Designing an antibody Fv against a DUF448 domain-containing protein

Target, a DUF448 domain-containing protein from the Terrabacteria group: MKKIPMRRCLVSGEMLPKKELLRIVKTPDGHLKVDATGKLNGHGGYLKKDFQILEMAIKRKTLEKVFGMPVEATLYEEIKRLI

Starting Fv, with heavy and light chains each numbered sequentially: VH: EVKLEESGGGLVQPGGSMKLSCAASGFDFGNFEIDWVRQSPEKGLEWVAEIDIILGKLAIHYAESVKGRFTVSRDDSKSSVYLQMNSLRAEDTGIYYCSGGPGLYWGQGTLVTVSA VL: QVVLTQSPGIMSASPGEKVTITCSASSSVVSLYWFQQKPGTSPKLWIYSAPFLNSGVPARFRGSGSGTSYSLTISRMEAEDAATYYCQQYNLDSSTFGGGTKLEIK

In silico complex, binder last:
């Protein structure tokens, strides 16, 4: 049986297959981006592709706390479109 | 169901001390921010302190008006957060809420009255 | 420390009127929240991170703004909307509330 790459969701703490997760990256120049390809350089974290998880991340300021920076509403809207 | 319940309020003299408790149930206490927020007729809502765990690390912050006088702590075995208030002043009078989330869940509040 | 100034402090509106409540920040903020509170009850999260309505909030409510200027708008006032509204900002190491706006029904 092939091992499926697993990552931890920043909100739920659940280990999930990478295909069920969105990677969010703080690039070296200090911008937060959704990394759909997995190729962006930088410090990254993962969110489950789930509207309730996104809602909780916004309400709890999960991305702000993890990345140490403000998060614009436009990033949240981009994440919504990719769920 | 998430529930937050504050306790420990009452009457205290200026310069005195008081310890508030916030009992939490119905969520993963280890991954949940708790804030203390107080309310008075004169000032409305006023954020007092936060205690959070971010990626296993404790994060604690205080409003400038209470730094050095108030200390927040948590006891995971009791699913509780505490607010130790020292050197109390009349302006500390108000209803003290614990709030989770931040702001998603609120207790009913406990009244603290600082009066001679 | 970021100071939030709400305007007006008190206002009245008739049923069906458009209502706008403002929250001005002393320095730029990114994450602004709105709470509704009725007498004798705890605050309720109403709008989170500026434009997002919390679950169960009527669609007549709208949050908008960025930087130092934010607003809560009710497209058509209803009696149940009478309450006090507070804005709140979160920074990484602190939080502050606005002074509140008491909204009354005429």
């Amino acid at each position: 049986m092939k091992k499926i790459p697993m990552r931890r969701c920043l909100v739920s703490g659940e280990m999930l297959p990478k295909k069920e997760l969105l990677r969010i990256v703080k690039t070296p120049d200090g911008h937060l981006k959704v990394d759909a390809t997995g190729k962006l350089n930088g410090h990254g974290g993962y969110l489950k592709k789930d509207f309730q998880i996104l809602e909780m991340a916004i309400k709890r300021k999960t991305l702000e706390k993890v990345f140490g920076m403000p998060v614009e509403a436009t990033l949240y809207e981009e994440i919504k479109r990719l769920i | 169901e998430v529930k937050l319940e504050e306790s420990g309020g009452g009457l205290v003299q200026p310069g005195g001390s008081m310890k508030l408790s916030c009992a939490a149930s119905g969520f993963d206490f280890g991954n949940f921010e708790i804030d203390w927020v107080r309310q008075s007729p004169e000032k409305g809502l006023e954020w007092v302190a936060e205690i959070d765990i971010i990626l296993g690390k404790l994060a604690i912050h205080y409003a400038e008006s209470v730094k050095g006088r108030f200390t927040v702590s948590r006891d995971d075995s009791k699913s509780s957060v505490y607010l130790q208030m020292n050197s109390l002043r009349a302006e500390d009078t108000g209803i003290y809420y614990c709030s989770g989330g931040p702001g998603l869940y609120w207790g009913q509040g406990t009244l603290v009255t600082v009066s001679a | 420390q970021v100071v939030l100034t709400q305007s007006p402090g008190i206002m009245s509106a008739s049923p069906g009127e458009k209502v706008t409540i403002t929250c001005s920040a002393s320095s730029s903020v990114v994450s602004l929240y709105w709470f509704q509170q009725k007498p004798g009850t705890s605050p309720k999260l109403w709008i989170y991170s500026a434009p997002f309505l919390n679950s169960g909030v009527p669609a007549r409510f709208r949050g908008s703004g960025s930087g130092t200027s934010y607003s809560l708008t009710i497209s058509r006032m209803e009696a149940e909307d009478a309450a006090t509204y507070y804005c709140q900002q979160y920074n990484l190491d602190s939080s502050t509330f606005g002074g509140g706006t008491k909204l009354e029904i005429k």

All structures here are computed, so every effect on binding is a prediction rather than a measurement.

1. The first candidate changes heavy F to L at position 32 and heavy G to N at 101. It should bind less avidly than the starting design. Originally F32 grazes target R60, and G101 grazes target K59 and R60. The mutant cannot be placed reliably, so the cause is unclear.

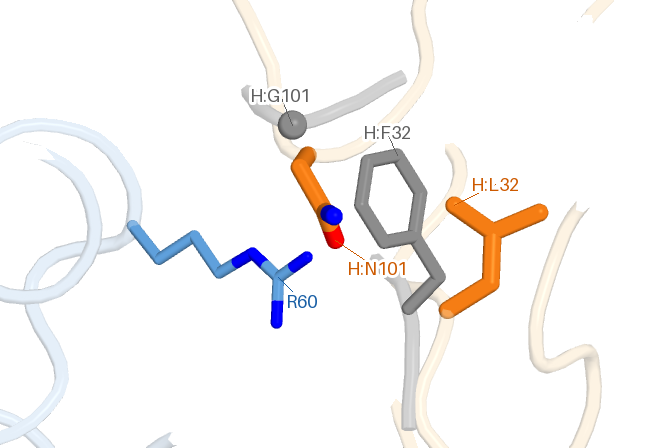
Heavy F32L and G101N near target R60, laid onto the earlier pose, with old side chains gray, new ones orange and target residues blue. The close-ups each come from a single predicted structure, whose polar contacts are dashed; the description keeps to bonds found in a majority of the models.

2. Heavy L to I at position 104 comes with light Y to H at 48. Predicted affinity declines sharply from the current lead, still the starting design. L104 lies against target M56 and K59, and framework Y48 against target I58 and K59. No dependable pose emerges, though the smaller histidine may cover that surface poorly.

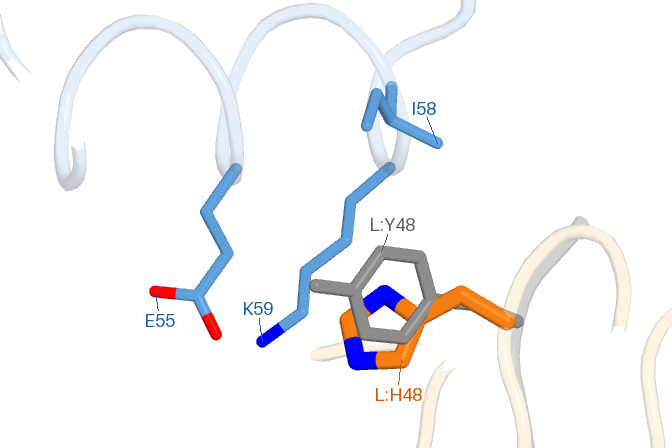
Light Y48H laid onto the earlier pose, with target E55, I58 and K59.

3. Next come heavy L to D at position 104 and light V to G at 30. This variant is a stronger predicted binder and becomes the current lead. Aspartate keeps the leucine's contact with target K59 and adds a salt bridge, plausibly a better match for lysine. Glycine only skims target P70 to A73, where valine rested on P70 to E72. Elsewhere, heavy E50 pairs with target K65, and heavy D52 with target R60. Neither mutation can take sole credit.

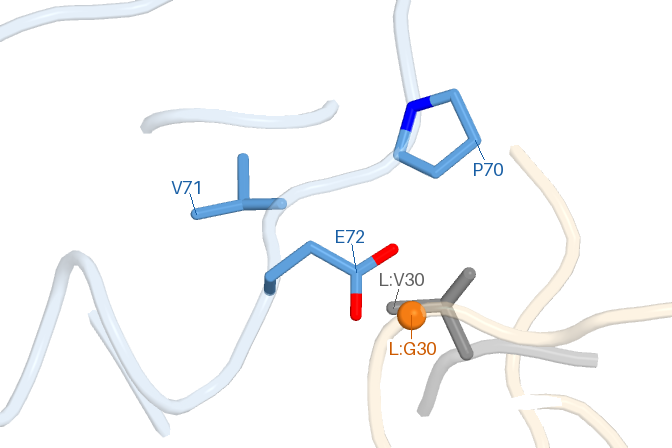
Light V30G beside target P70, V71 and E72.

4. Introducing heavy N to E at position 31 and light S to L at 49 produces a predicted loss in binding. The backbone of E31 hydrogen-bonds to target R60, which asparagine only brushed. Leucine extends the serine's contact with target Y76 to I58 and A73, but light F52 loses target Y76 and E77. The larger side chain may crowd its neighbor.

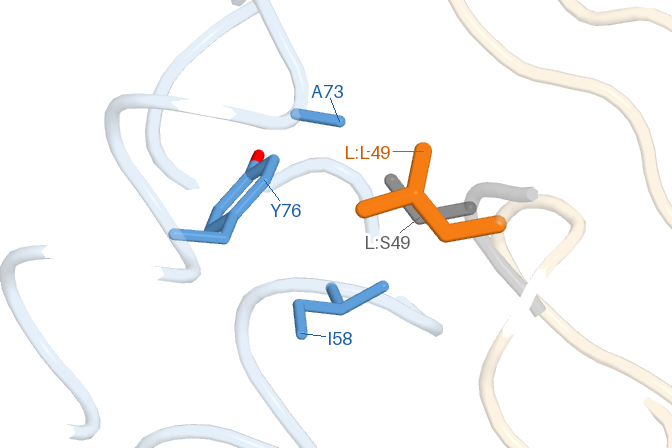
Light S49L with target I58, A73 and Y76.

5. A mutant with heavy I to R at position 54 and light Y to W at 48 should bind less avidly than the current lead. Arginine still lies against target K65, but brings like charges together. Tryptophan covers target E55, I58 and K59 as tyrosine does, without the hydrogen bond to E55. Either could be costly. The Fv also moves, breaking the bridge from heavy D52 to target R60.

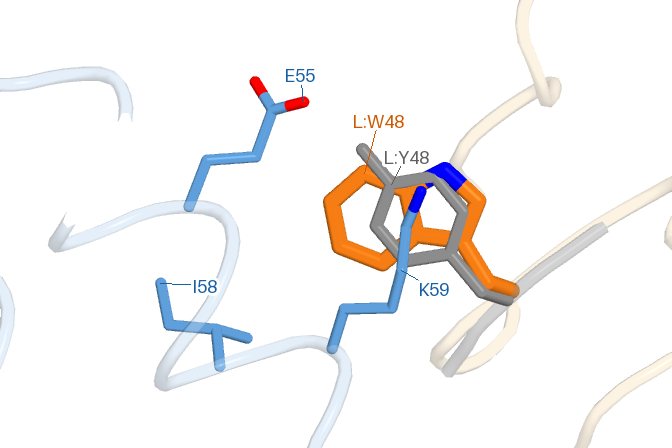
Light Y48W with target E55, I58 and K59, the old binder laid onto the new pose.

6. For light G to Y at position 30 and light L to I at 92, predicted affinity stays about level, and the current lead stands. Tyrosine rests on target P70 and E72, which glycine skimmed. Isoleucine keeps the leucine's contacts with target G68 and M69 and adds P70. Touching more of this loop brings no evident net benefit.

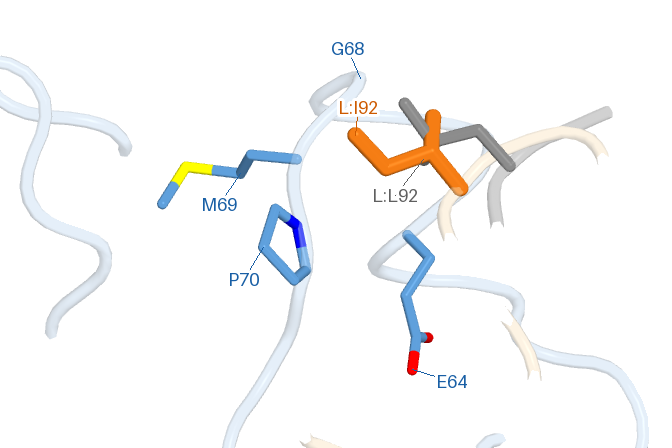
Light L92I with target E64, G68, M69 and P70.

7. The variant with heavy I to V at position 54 is predicted to be a roughly equivalent binder and is not kept. Both residues lie against target K65, suggesting that the shorter branched hydrocarbon is enough.

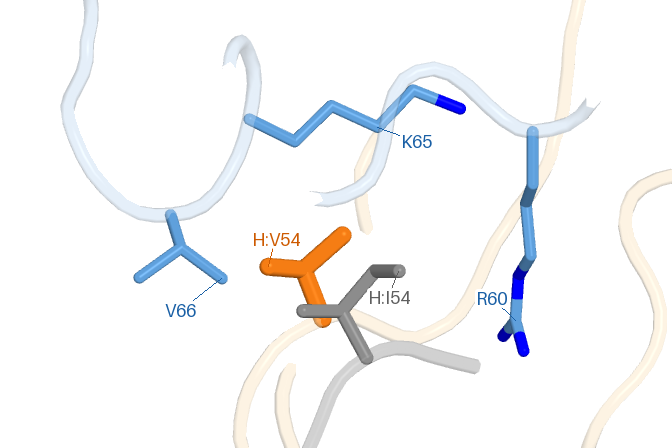
Heavy I54V with target R60, K65 and V66.

8. Introduced alone, heavy D to Y at position 104 produces a large predicted loss in binding. Aspartate forms a salt bridge with target K59, whereas the tyrosine mutant has no trustworthy pose. This isolates position 104 as important, though lost charge and added bulk could both contribute.

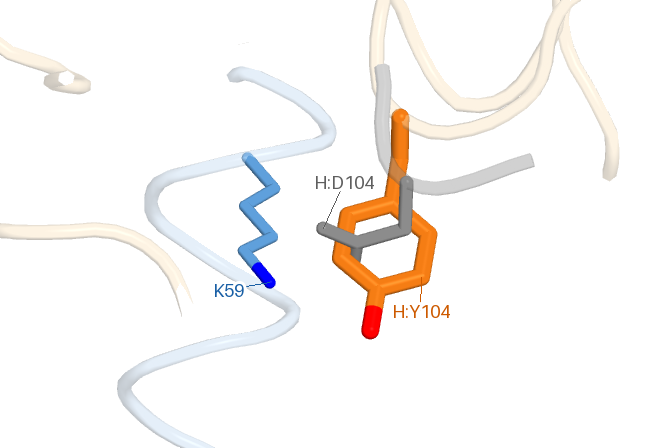
Heavy D104Y with target K59.

9. With heavy N to H at position 31 and heavy P to V at 102, the Fv should bind far less avidly than the current lead. Position 31 still grazes target V11, S12 and R60, and position 102 still meets target K59 and R60, so local contacts explain little. Proline may brace CDR-H3 and its neighbors: light Y48 loses its hydrogen bond to target E55, and light S49 and F52 lose target Y76 and E77, respectively.

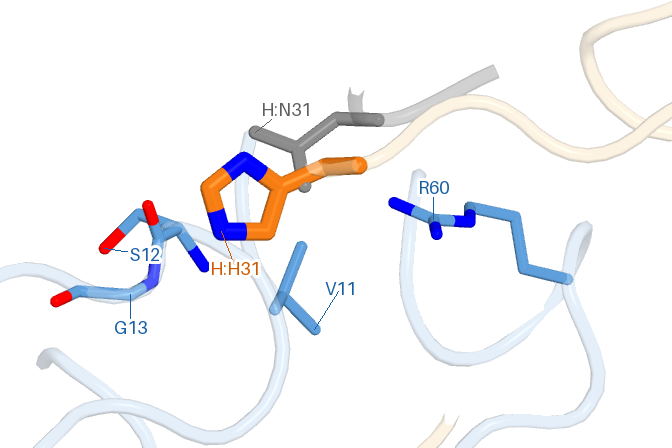
Heavy N31H with target V11, S12, G13 and R60.

10. Heavy N to Q at position 31 is paired with light Y to K at 48. Predicted affinity falls steeply. Glutamine makes the same glancing contacts as asparagine. Lysine still touches target E55, but gives up the tyrosine's hydrogen bond and its cover of target I58 and K59. The Fv repositions, and light Y33 and L45 lose contacts too. An opposite charge near E55 seems a poor substitute for the ring.

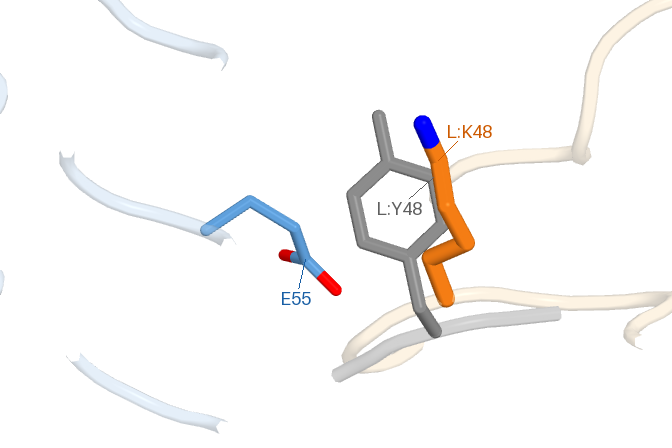
Light Y48K with target E55, the old binder laid onto the new pose.

11. The variant with heavy D to W at position 52 and light V to P at 29 is a stronger predicted binder and becomes the current lead. Aspartate's salt bridges with target R60 and K65 give way to tryptophan lying against K65. Proline makes no lasting contact, where valine brushed target E72. In the altered pose, heavy I54 gains target T62 and V66, and heavy N31 hydrogen-bonds to the backbone of target V11. Nonpolar packing may outweigh the lost bridges, although proline could also help by stiffening CDR-L1.

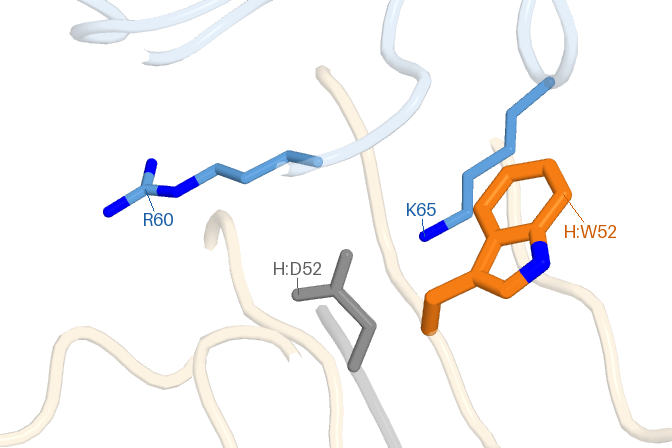
Heavy D52W with target R60 and K65.

12. Introducing heavy E to A at position 33 and light S to I at 49 produces a large predicted loss in binding. Alanine gives up the glutamate's salt bridge with target K65 and scarcely reaches target R60. Isoleucine trades the serine's hydrogen bond to the backbone of target I58 for packing against I58, A73 and Y76. The added nonpolar contact apparently cannot repay the polar losses.

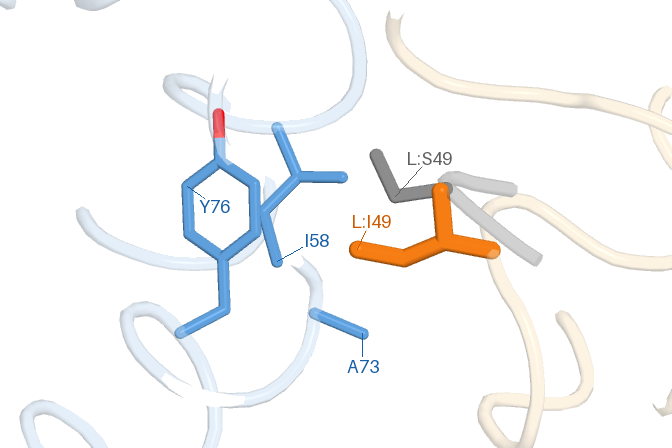
Light S49I with target I58, A73 and Y76, the old binder laid onto the new pose.

13. The mutant with heavy L to I at position 55 and light N to G at 54 should bind far less avidly than the current lead. Isoleucine keeps the leucine's contacts with target R8 and L10, but glycine loses the asparagine's hydrogen bond to target K59. The pose changes, and heavy P102 leaves target R60. The missing amide is the likelier cause, though it is not tested alone.

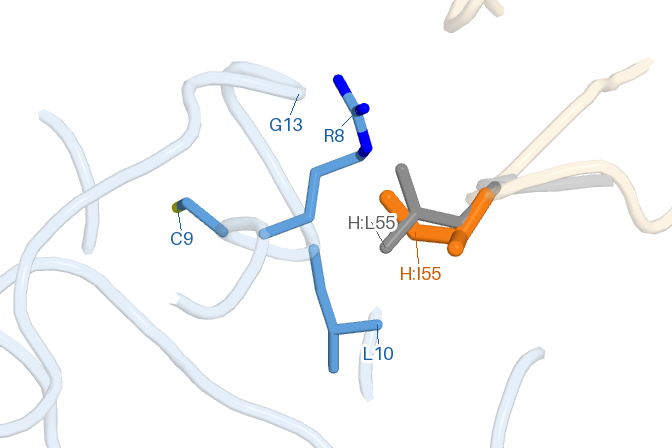
Heavy L55I with target R8, C9, L10 and G13.

14. For heavy E to D at position 33 and light Y to F at 90, predicted affinity declines. The shorter acid pairs with target K61 instead of K65. Tyrosine lay against that K61, whereas F90 hydrogen-bonds to target R60 through its backbone. As the Fv shifts, heavy I54 loses target V66 and heavy L55 loses target R8. Reach may matter as well as charge.

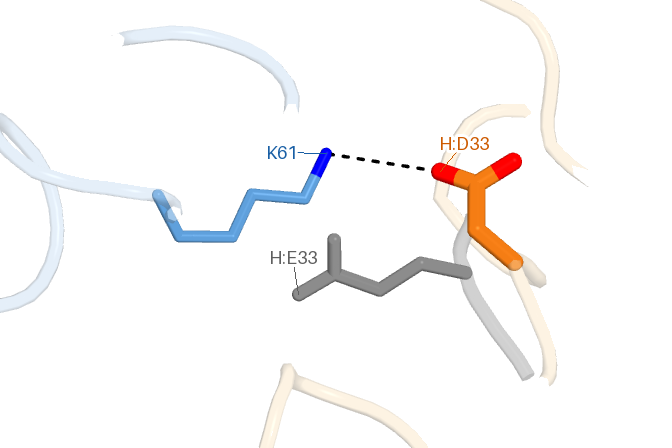
Heavy E33D with target K61, the old binder laid onto the new pose.

15. The variant with heavy E to Q at position 33 and heavy L to G at 55 is a weaker predicted binder than the current lead. Glutamine reduces the salt bridge with target K65 to a hydrogen bond. Glycine only grazes target L10, where leucine covered R8 and L10. Both losses plausibly contribute.

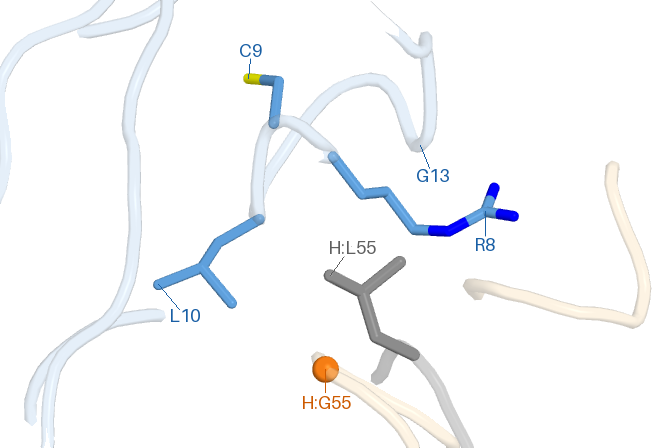
Heavy L55G with target R8, C9, L10 and G13.

16. Introduced alone, light L to G at position 92 produces a predicted gain in binding and is kept. Leucine presses on target E64, G68 and M69, which glycine merely brushes. Light G30 gains a backbone-to-backbone hydrogen bond with target A73, light Y33 moves its hydrogen bond from the backbone of target K59 to that of I58, and heavy E33 switches its bridge from target K65 to R60. Removing the side chain may let the light chain settle more favorably.

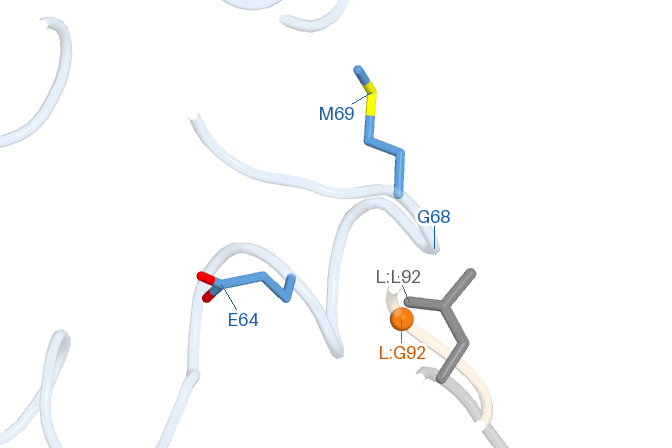
Light L92G with target E64, G68 and M69.

Candidate 16 is the best design overall, with a confidently modeled interface and far better predicted binding than the start. It carries heavy D52W and L104D, and light V29P, V30G and L92G.

Final sequence: VH: EVKLEESGGGLVQPGGSMKLSCAASGFDFGNFEIDWVRQSPEKGLEWVAEIWIILGKLAIHYAESVKGRFTVSRDDSKSSVYLQMNSLRAEDTGIYYCSGGPGDYWGQGTLVTVSA VL: QVVLTQSPGIMSASPGEKVTITCSASSSPGSLYWFQQKPGTSPKLWIYSAPFLNSGVPARFRGSGSGTSYSLTISRMEAEDAATYYCQQYNGDSSTFGGGTKLEIK

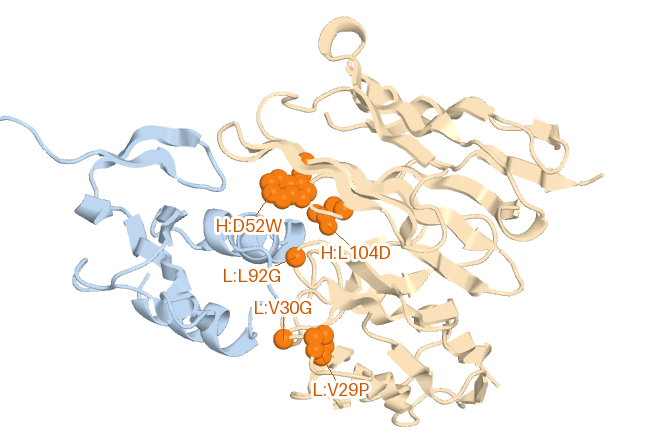
The final complex, with the target pale blue, the binder pale orange and side chains that differ from the start as orange spheres.

The predictions favor a binder that meets the target's basic stretch from K59 to K65 with both acids and nonpolar surface. Target K59 is best served by aspartate at heavy 104 and a hydrogen-bonding asparagine at light 54. Glutamate at heavy 33 pairs with target R60, beside proline at heavy 102. Target K65 suits aromatic cover from heavy W52 and light Y90. Aliphatic residues at heavy 54 and 55 extend the packing toward target V66, L10 and R8. Tyrosines at light 33 and 48 cover target I58 while hydrogen-bonding to its backbone and to target E55, respectively.

Near target G68 to A73, the predictions favor glycine at light 92, and the glycine at light 30 contributes through its backbone. They disfavor tyrosine at heavy 104. On the weaker evidence of paired mutations, they also disfavor positive charge at heavy 54, shortening or neutralizing heavy E33, enlarging light S49, and replacing light Y48 or heavy N31.